User: The target is the Gll2830 protein from Gloeobacterales.

Target sequence: MSPMSSQSSLKPIAGAALIQEWLKAKLSERLKISTEEIDPEETFSSHGLSSAQALILLAQLEEWLDLHLSPTLFWNHPTLVSFSHRIAEEAAGPAHPKPDQGEPRWKR

Starting nanobody, numbered sequentially: EVQLQASGGGLVQAGGSLRLSCAASRSFKRVLLMGWYRQAPGKQRELVASILGLDIITYPDSVKGRFAISRDNAENTVYLQMNSLKPEDTAVYYCNTHYLGLGEFWGQGTQVTVSS

Computed backbone of the complex, before any changes:
Amino acid sequence: MSPMSSQSSLKPIAGAALIQEWLKAKLSERLKISTEEIDPEETFSSHGLSSAQALILLAQLEEWLDLHLSPTLFWNHPTLVSFSHRIAEEAAGPAHPKPDQGEPRWKR
Amino acid sequence: EVQLQASGGGLVQAGGSLRLSCAASRSFKRVLLMGWYRQAPGKQRELVASILGLDIITYPDSVKGRFAISRDNAENTVYLQMNSLKPEDTAVYYCNTHYLGLGEFWGQGTQVTVSS
């Protein structure tokens, strides 16, 4: 690893940042607010996202990331920052892979 | 680990069109971001077009309405259609992808030269 290579040690963080940007864009589109009005440290509901809109967003995430995502993620990680980090962890770490003949489910 | 092969550049007269291709050695599953960048001599590399997720597309004002990015998941290829080309579009064009969990990868670049 080069002098604390940002690419190597920040891959999960970089993934979370891109997921967060995607969430900002989707919230902006659905709620008709500018991305500058979205505070990643505030909850989804505080921005005005309804439960029905949250489920639609979850389905879009599942399609994009090829993952199964529980709606409880919104309750347990209710801010854009925390949600994005949790999604990135779910996709990247062996803490979540299915016991399979050596390949994580998201890499097939 | 992921190899990107950009192609389709060349010499074209102003007003003409080119289509760039970027073939990836890996499926686009879990690609967070893909895009095209360009760098002209003496200038910094700049974004030309990107796809965030499946459908969030961004263009800078300098190319908006003239360039179109698209992806073909079956061929693992991202394209840049460039229309109404101008001499100021002359640059080396690079494709880029960011895979969840794997990081960022860059293609070698393909030269586009637009003559007046």

All structures and binding changes here come from computational prediction, not laboratory measurement.

My colleague thinks Ile56Pro weakens the nanobody's predicted binding. Is that so?

Expert: Yes, binding is predicted to weaken. Ile56, in CDR2, rests against the target's helical residues Trp22, Ala25 and Lys26. Proline makes no lasting contact, probably because its short ring cannot reach that surface. The binder's Leu54 also leaves target Trp64, although its His98 picks up target Ala14. The starting design remains the current lead.

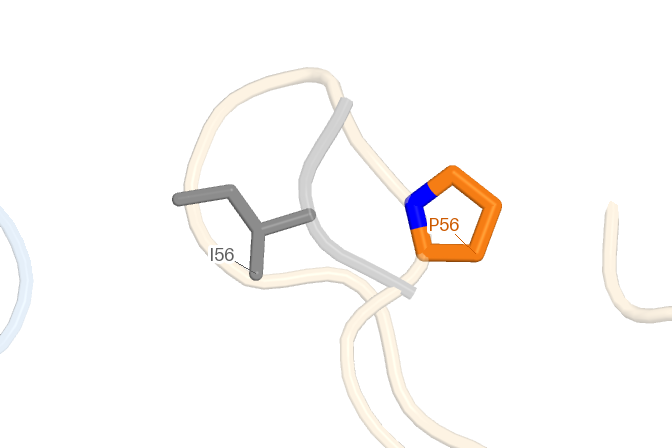
Ile56Pro, with the old binder overlaid on the new pose, shows the old side chain in gray and the new in orange, with no target residue (blue elsewhere) near enough to draw. Here and below, any dashes link polar atoms that lie close in one sampled model; the text counts only contacts that most of the models share.

User: Would Arg30Tyr/Gly103Lys be expected to raise or lower binding?

Expert: It is predicted to lower it, so the current lead stays. Arg30, in CDR1, hydrogen-bonds to the backbone of target Leu65 and lies against Leu67. Tyrosine touches target Leu65, Asp66 and Pro99 but loses that bond. CDR3 position 103 has no steady contact either way. The missing bond is a plausible cause, though this mutant cannot separate the substitutions.

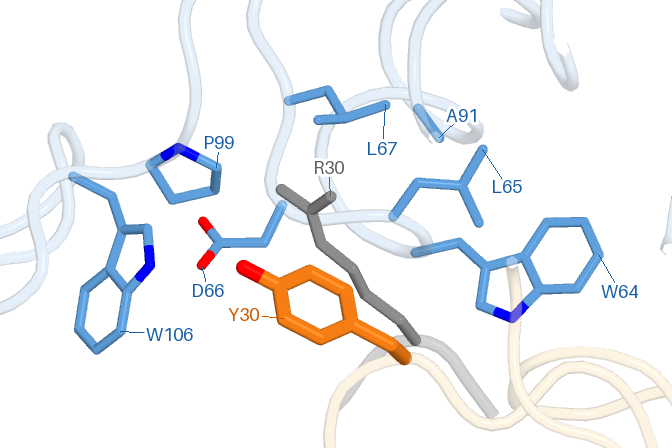
Arg30Tyr is shown with target residues including Leu65, Asp66, Leu67 and Pro99.

User: Could Leu32Arg boost predicted affinity?

Expert: No, it is predicted to reduce binding sharply, and it is dropped. Leu32, in CDR1, nestles among target Gly15, Leu18 and Trp64. With arginine, no reliable binding arrangement emerges, presumably because a long, charged side chain fits badly in this hydrophobic patch.

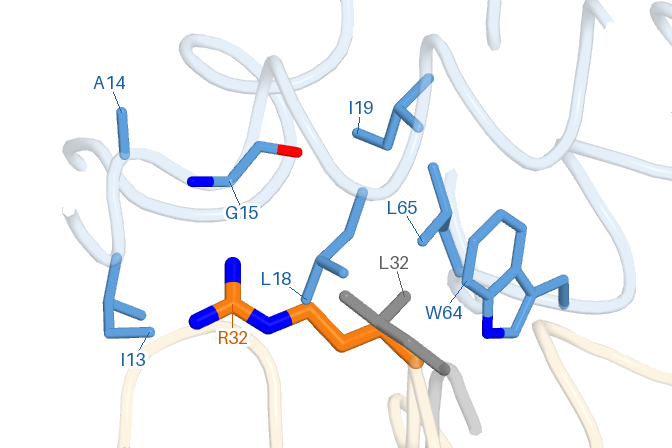
Leu32Arg is shown with target residues including Gly15, Leu18, Ile19 and Trp64.

User: My colleague expects Leu100Ala to bind more poorly than the current lead. Do the predictions agree?

Expert: No, predicted binding is stronger, and this mutant becomes the current lead. Leu100, in CDR3, touches target Leu65 and Ala91, while alanine keeps only Ala91. The binder shifts, however, and its Arg30 gains a hydrogen bond to the backbone of target Ala91. Removing bulk may let it settle more favorably.

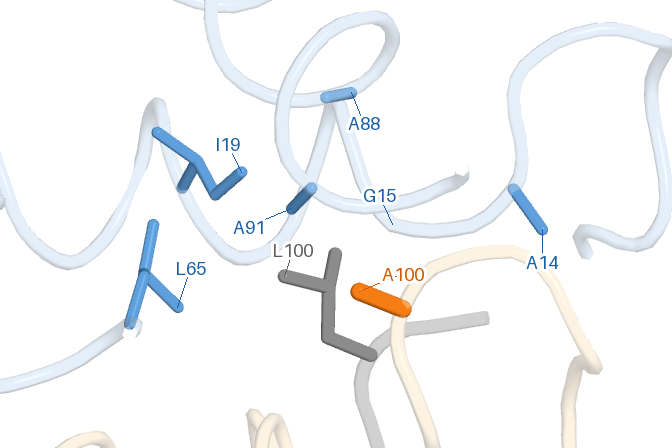
Leu100Ala is shown with target residues including Leu65, Ala88 and Ala91.

User: Which way would Lys29Arg/Val31Arg move computed binding?

Expert: Far down, by prediction, so neither substitution is adopted. In CDR1, Lys29 forms a salt bridge with target Asp66, and Val31 makes a backbone hydrogen bond to target Trp64. The mutant has no dependable modelled placement, so its contacts cannot tell us which arginine is responsible.

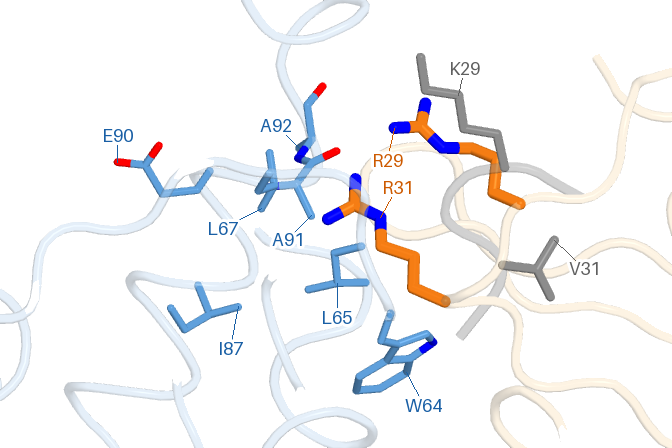
Lys29Arg/Val31Arg is overlaid on the earlier design's pose, near target Trp64, Leu65, Leu67 and Ala91.

User: Might Leu52Trp/Asp55Ala strengthen modelled binding?

Expert: No, a large loss is predicted, and the current lead stands. In CDR2, Leu52 sits against target Leu18, Glu21 and Trp22, while Asp55 pairs with target Lys26. Tryptophan trades Leu18 for Trp64, and alanine gives up the salt bridge.

The binder moves, losing the Arg30 bond to target Leu65, the Ile56 contact with target Trp22 and the Ala100 contact with target Ala91. New links from its Leu32 to target Leu65 and its Gly101 to target Ala14 do not compensate. The large ring may be displacing the binder, but neither substitution is tested alone.

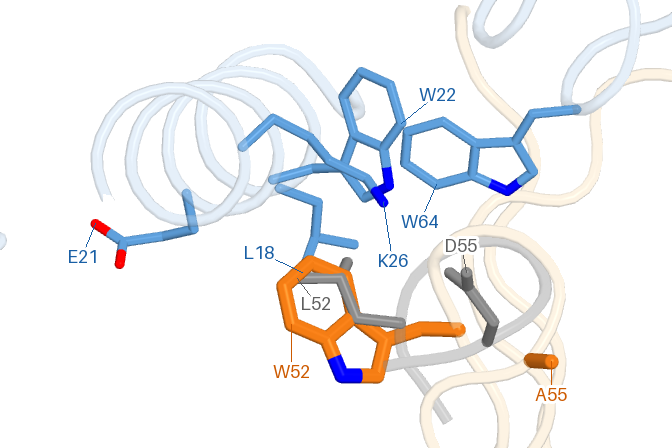
Leu52Trp/Asp55Ala is shown with target Leu18, Glu21, Trp22, Lys26 and Trp64.

User: Is my colleague right that Arg30Leu is predicted to bind more poorly?

Expert: Yes, according to the predictions, so Arg30 stays. In the current lead it hydrogen-bonds to the backbones of target Leu65, Asp66 and Ala91, and also touches Leu67 and His96. Leucine merely rests on target Leu65 and Ala91, and the binder shifts. Like tyrosine, it lacks the guanidinium group that can donate hydrogen bonds to several backbone carbonyls at once, which probably explains the loss.

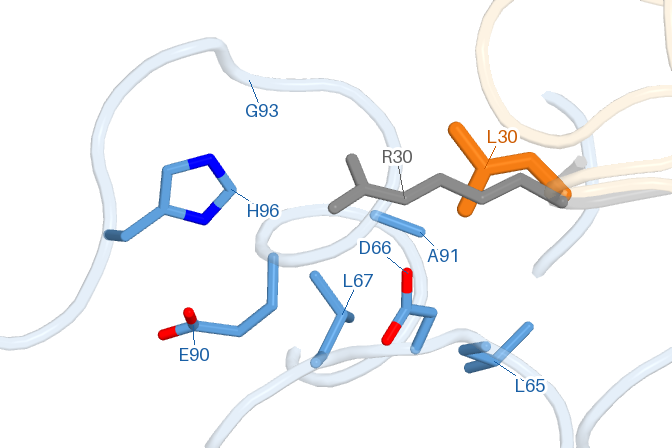
Arg30Leu is shown with target residues including Leu65, Asp66, Ala91 and His96.

User: Is Ile56Met expected to raise or lower binding?

Expert: Neither; predicted binding is about the same, and the current lead is kept. Ile56 now touches only target Trp22, whereas the longer methionine also reaches Ala25 and Lys26. Meanwhile, the binder's Asp55 loses its salt bridge to target Lys26, so the gain and loss may cancel.

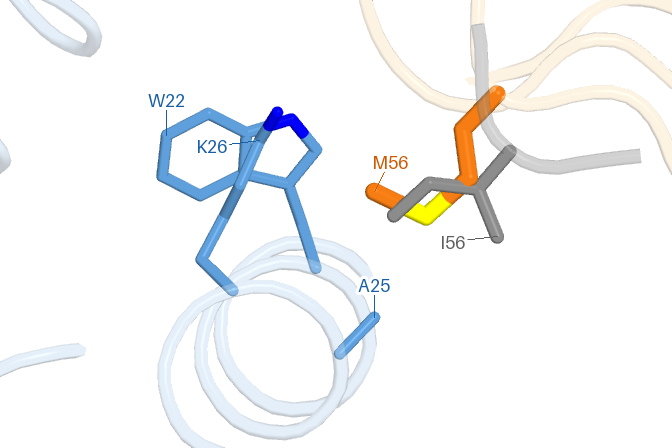
Ile56Met is shown with target Trp22, Ala25 and Lys26.

User: Could Gly101Phe improve computed affinity?

Expert: No, it is predicted to reduce binding, and it is set aside. Gly101, in CDR3, only grazes target Ala14 and Ala92. Phenylalanine leans on Ala92 and the binder repositions, suggesting that the loop sits better without a bulky side chain here.

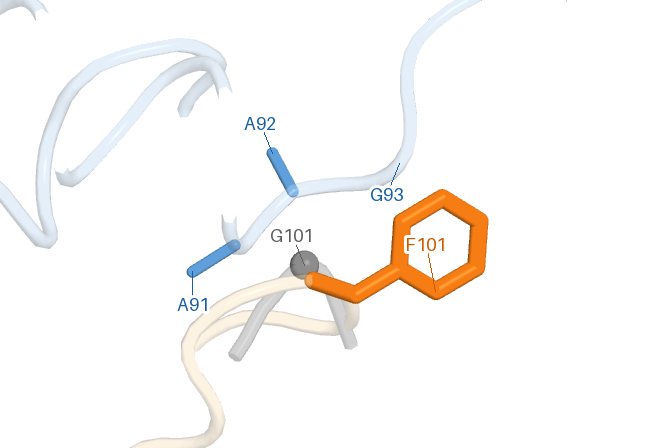
Gly101Phe is shown with target Ala91, Ala92 and Gly93.

User: My colleague suspects that Lys29Arg alone weakens predicted binding. Does it?

Expert: No, it is predicted to bind more strongly and becomes the current lead. Arginine preserves lysine's salt bridge to target Asp66 and, as the binder shifts, adds contact with target Trp106. Its flat, charged tip is well suited to lying against an aromatic ring, which may account for the gain. This also points to Val31Arg as the likely problem in the earlier pair.

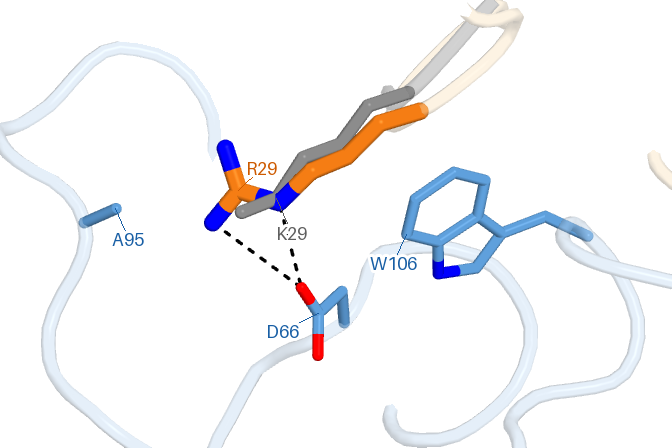
Lys29Arg is shown with target Asp66, Ala95 and Trp106.

User: Relative to the current lead, would Ile56Met/Ala100Pro be expected to raise or lower binding?

Expert: It is predicted to raise it, and both substitutions carry forward. Methionine again extends from target Trp22 to Ala25 and Lys26, while the binder's Asp55 loses its salt bridge. Proline keeps alanine's contact with target Ala91, and the neighboring binder residue Gly101 gains a backbone-to-backbone hydrogen bond with target Ala14.

Proline may hold CDR3 in a shape that suits this bond. Methionine's earlier neutral result is consistent with that, but Ala100Pro is not tested alone, so the gain belongs to the pair.

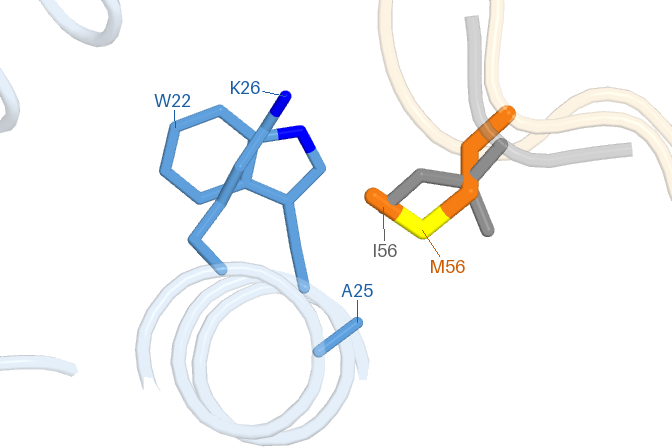
The Ile56Met substitution of this pair is shown with target Trp22, Ala25 and Lys26.

User: Would Pro100Met boost modelled binding?

Expert: No, predicted binding falls, so proline stays. Methionine reaches beyond target Ala91 to Gly15 and Ala88, and the binder's framework residue Asn73 gains contact with target Arg108. However, the binder's Gly101 loses its bond to target Ala14, its Arg30 leaves target Leu67, and its Leu32 leaves target Ile19. As with the original leucine, a longer side chain here seems to touch more while seating the neighboring residues less well.

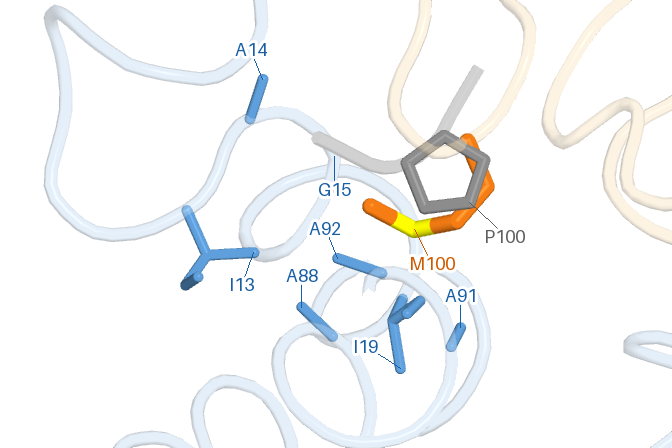
Pro100Met is shown with target residues including Ala14, Gly15, Ala88 and Ala91.

User: Is Gly101Pro predicted to bind more poorly, as my colleague believes?

Expert: Yes, far more poorly in the prediction, and the current lead is unchanged. Proline touches target Ala92, but glycine's backbone bond to target Ala14 disappears, as does the contact between the binder's Arg30 and target Ala91. Proline has no amide hydrogen to donate and restricts the backbone tightly, either of which could matter here.

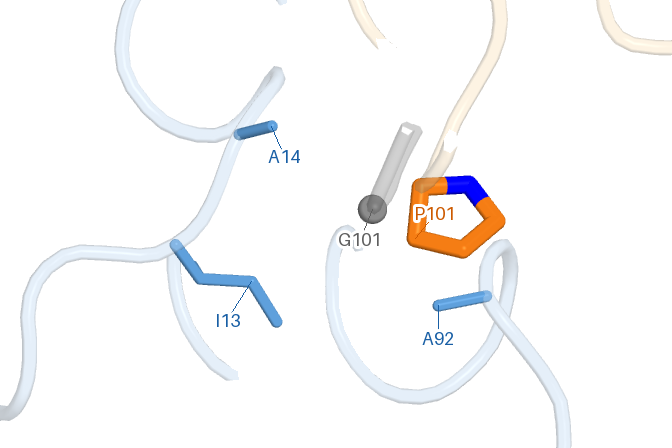
Gly101Pro is shown with target Ile13, Ala14 and Ala92.

User: Would Leu33Val/Gly101Asp be expected to raise or lower binding?

Expert: The prediction is lower, so neither is kept. Valine in CDR1 retains leucine's contact with target Leu18, while aspartate exchanges the bond to target Ala14 for contact with Ala92. The binder's Arg30 now rests on target Asp66 but loses its hydrogen bond there and its contact with Leu67, and the binder's Asn73 leaves target Lys107. Replacing glycine is the likelier cause, given the other results at 101, though valine may contribute.

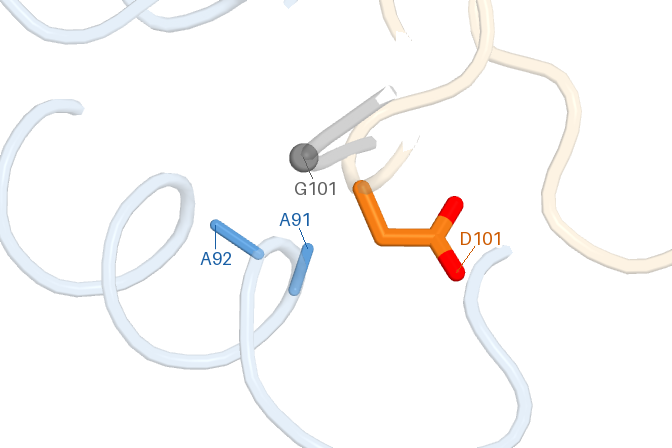
Gly101Asp is shown near target Ala91 and Ala92, with the old binder overlaid on the new pose.

User: Could Leu54Gln increase computed affinity?

Expert: No, predicted binding drops steeply, and leucine is retained. Leu54, in CDR2, lies against target Trp64, Arg105 and Trp106, whereas glutamine keeps only Trp64. The binder's Arg29 also loses target Trp106, and its Asn73 loses both a hydrogen bond to that residue's backbone and contact with target Lys107. A hydrophobic side chain between the tryptophans seems to help hold the target's C-terminal segment against the binder.

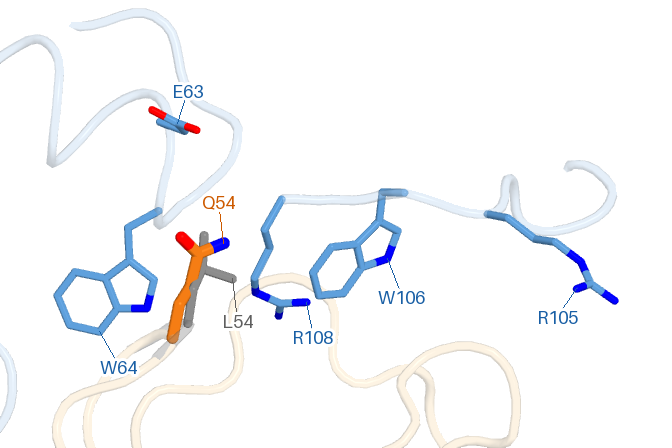
Leu54Gln is shown with target residues including Trp64, Arg105 and Trp106.

User: My colleague thinks Gly101Met has poorer predicted binding than the current lead. Is that true?

Expert: Yes, it is predicted to be weaker, so glycine stays. Methionine contacts target Ala92 and forfeits the backbone bond to Ala14. Every replacement tried here leans on Ala92 and fares worse, including phenylalanine in a lead that lacked the bond. Glycine's small size or backbone freedom therefore probably matters in itself.

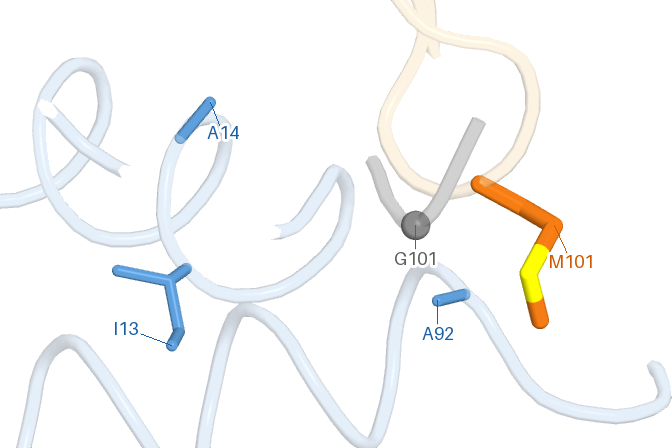
Gly101Met is shown with target Ile13, Ala14 and Ala92.

User: Which design is best overall, and what does this target want from a binder?

Expert: The best is Lys29Arg/Ile56Met/Leu100Pro, with a confidently modelled interface and far stronger predicted binding than the starting nanobody.

Its sequence is: EVQLQASGGGLVQAGGSLRLSCAASRSFRRVLLMGWYRQAPGKQRELVASILGLDMITYPDSVKGRFAISRDNAENTVYLQMNSLKPEDTAVYYCNTHYPGLGEFWGQGTQVTVSS

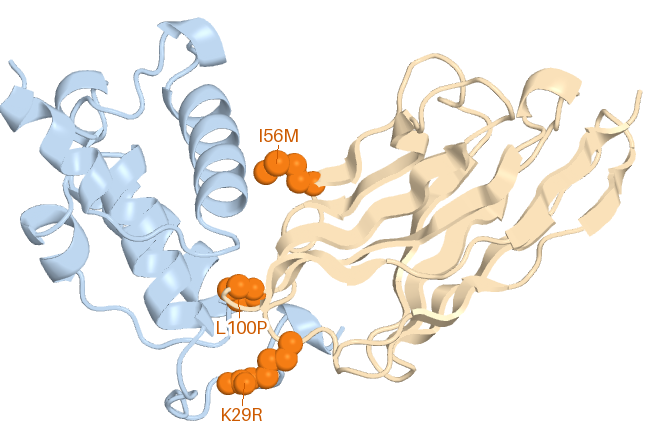
The final complex shows the target in pale blue, the binder in pale orange and the side chains that differ from the start as orange spheres.

The predictions favor two arginines in CDR1: Arg29 to engage target Asp66 and Trp106, and Arg30 to hydrogen-bond to the target backbone at Leu65, Asp66, Ala91 and Gly93. Beside them, the binder's Val31 makes a backbone bond to target Trp64.

They also favor hydrophobic binder residues across the target's helices: Leu32 against Leu18, Ile19 and Trp64, Leu52 against Leu18 and Trp22, Leu54 between Trp64 and Trp106, and methionine or isoleucine at 56 against Trp22. The binder's Leu33 and His98 add contact with target Leu18, and its Asn73 bonds to the backbone of target Trp106 and Arg108, though these three are not tested individually. CDR3 does best with a compact residue at 100, proline or alanine, followed by glycine.

The predictions argue against charged or polar replacements for the binder's Leu32 or Leu54, losing Arg30, proline at 56, long side chains at 100 and replacing Gly101. Val31Arg and Leu52Trp are also suspect, although each appears only alongside another substitution.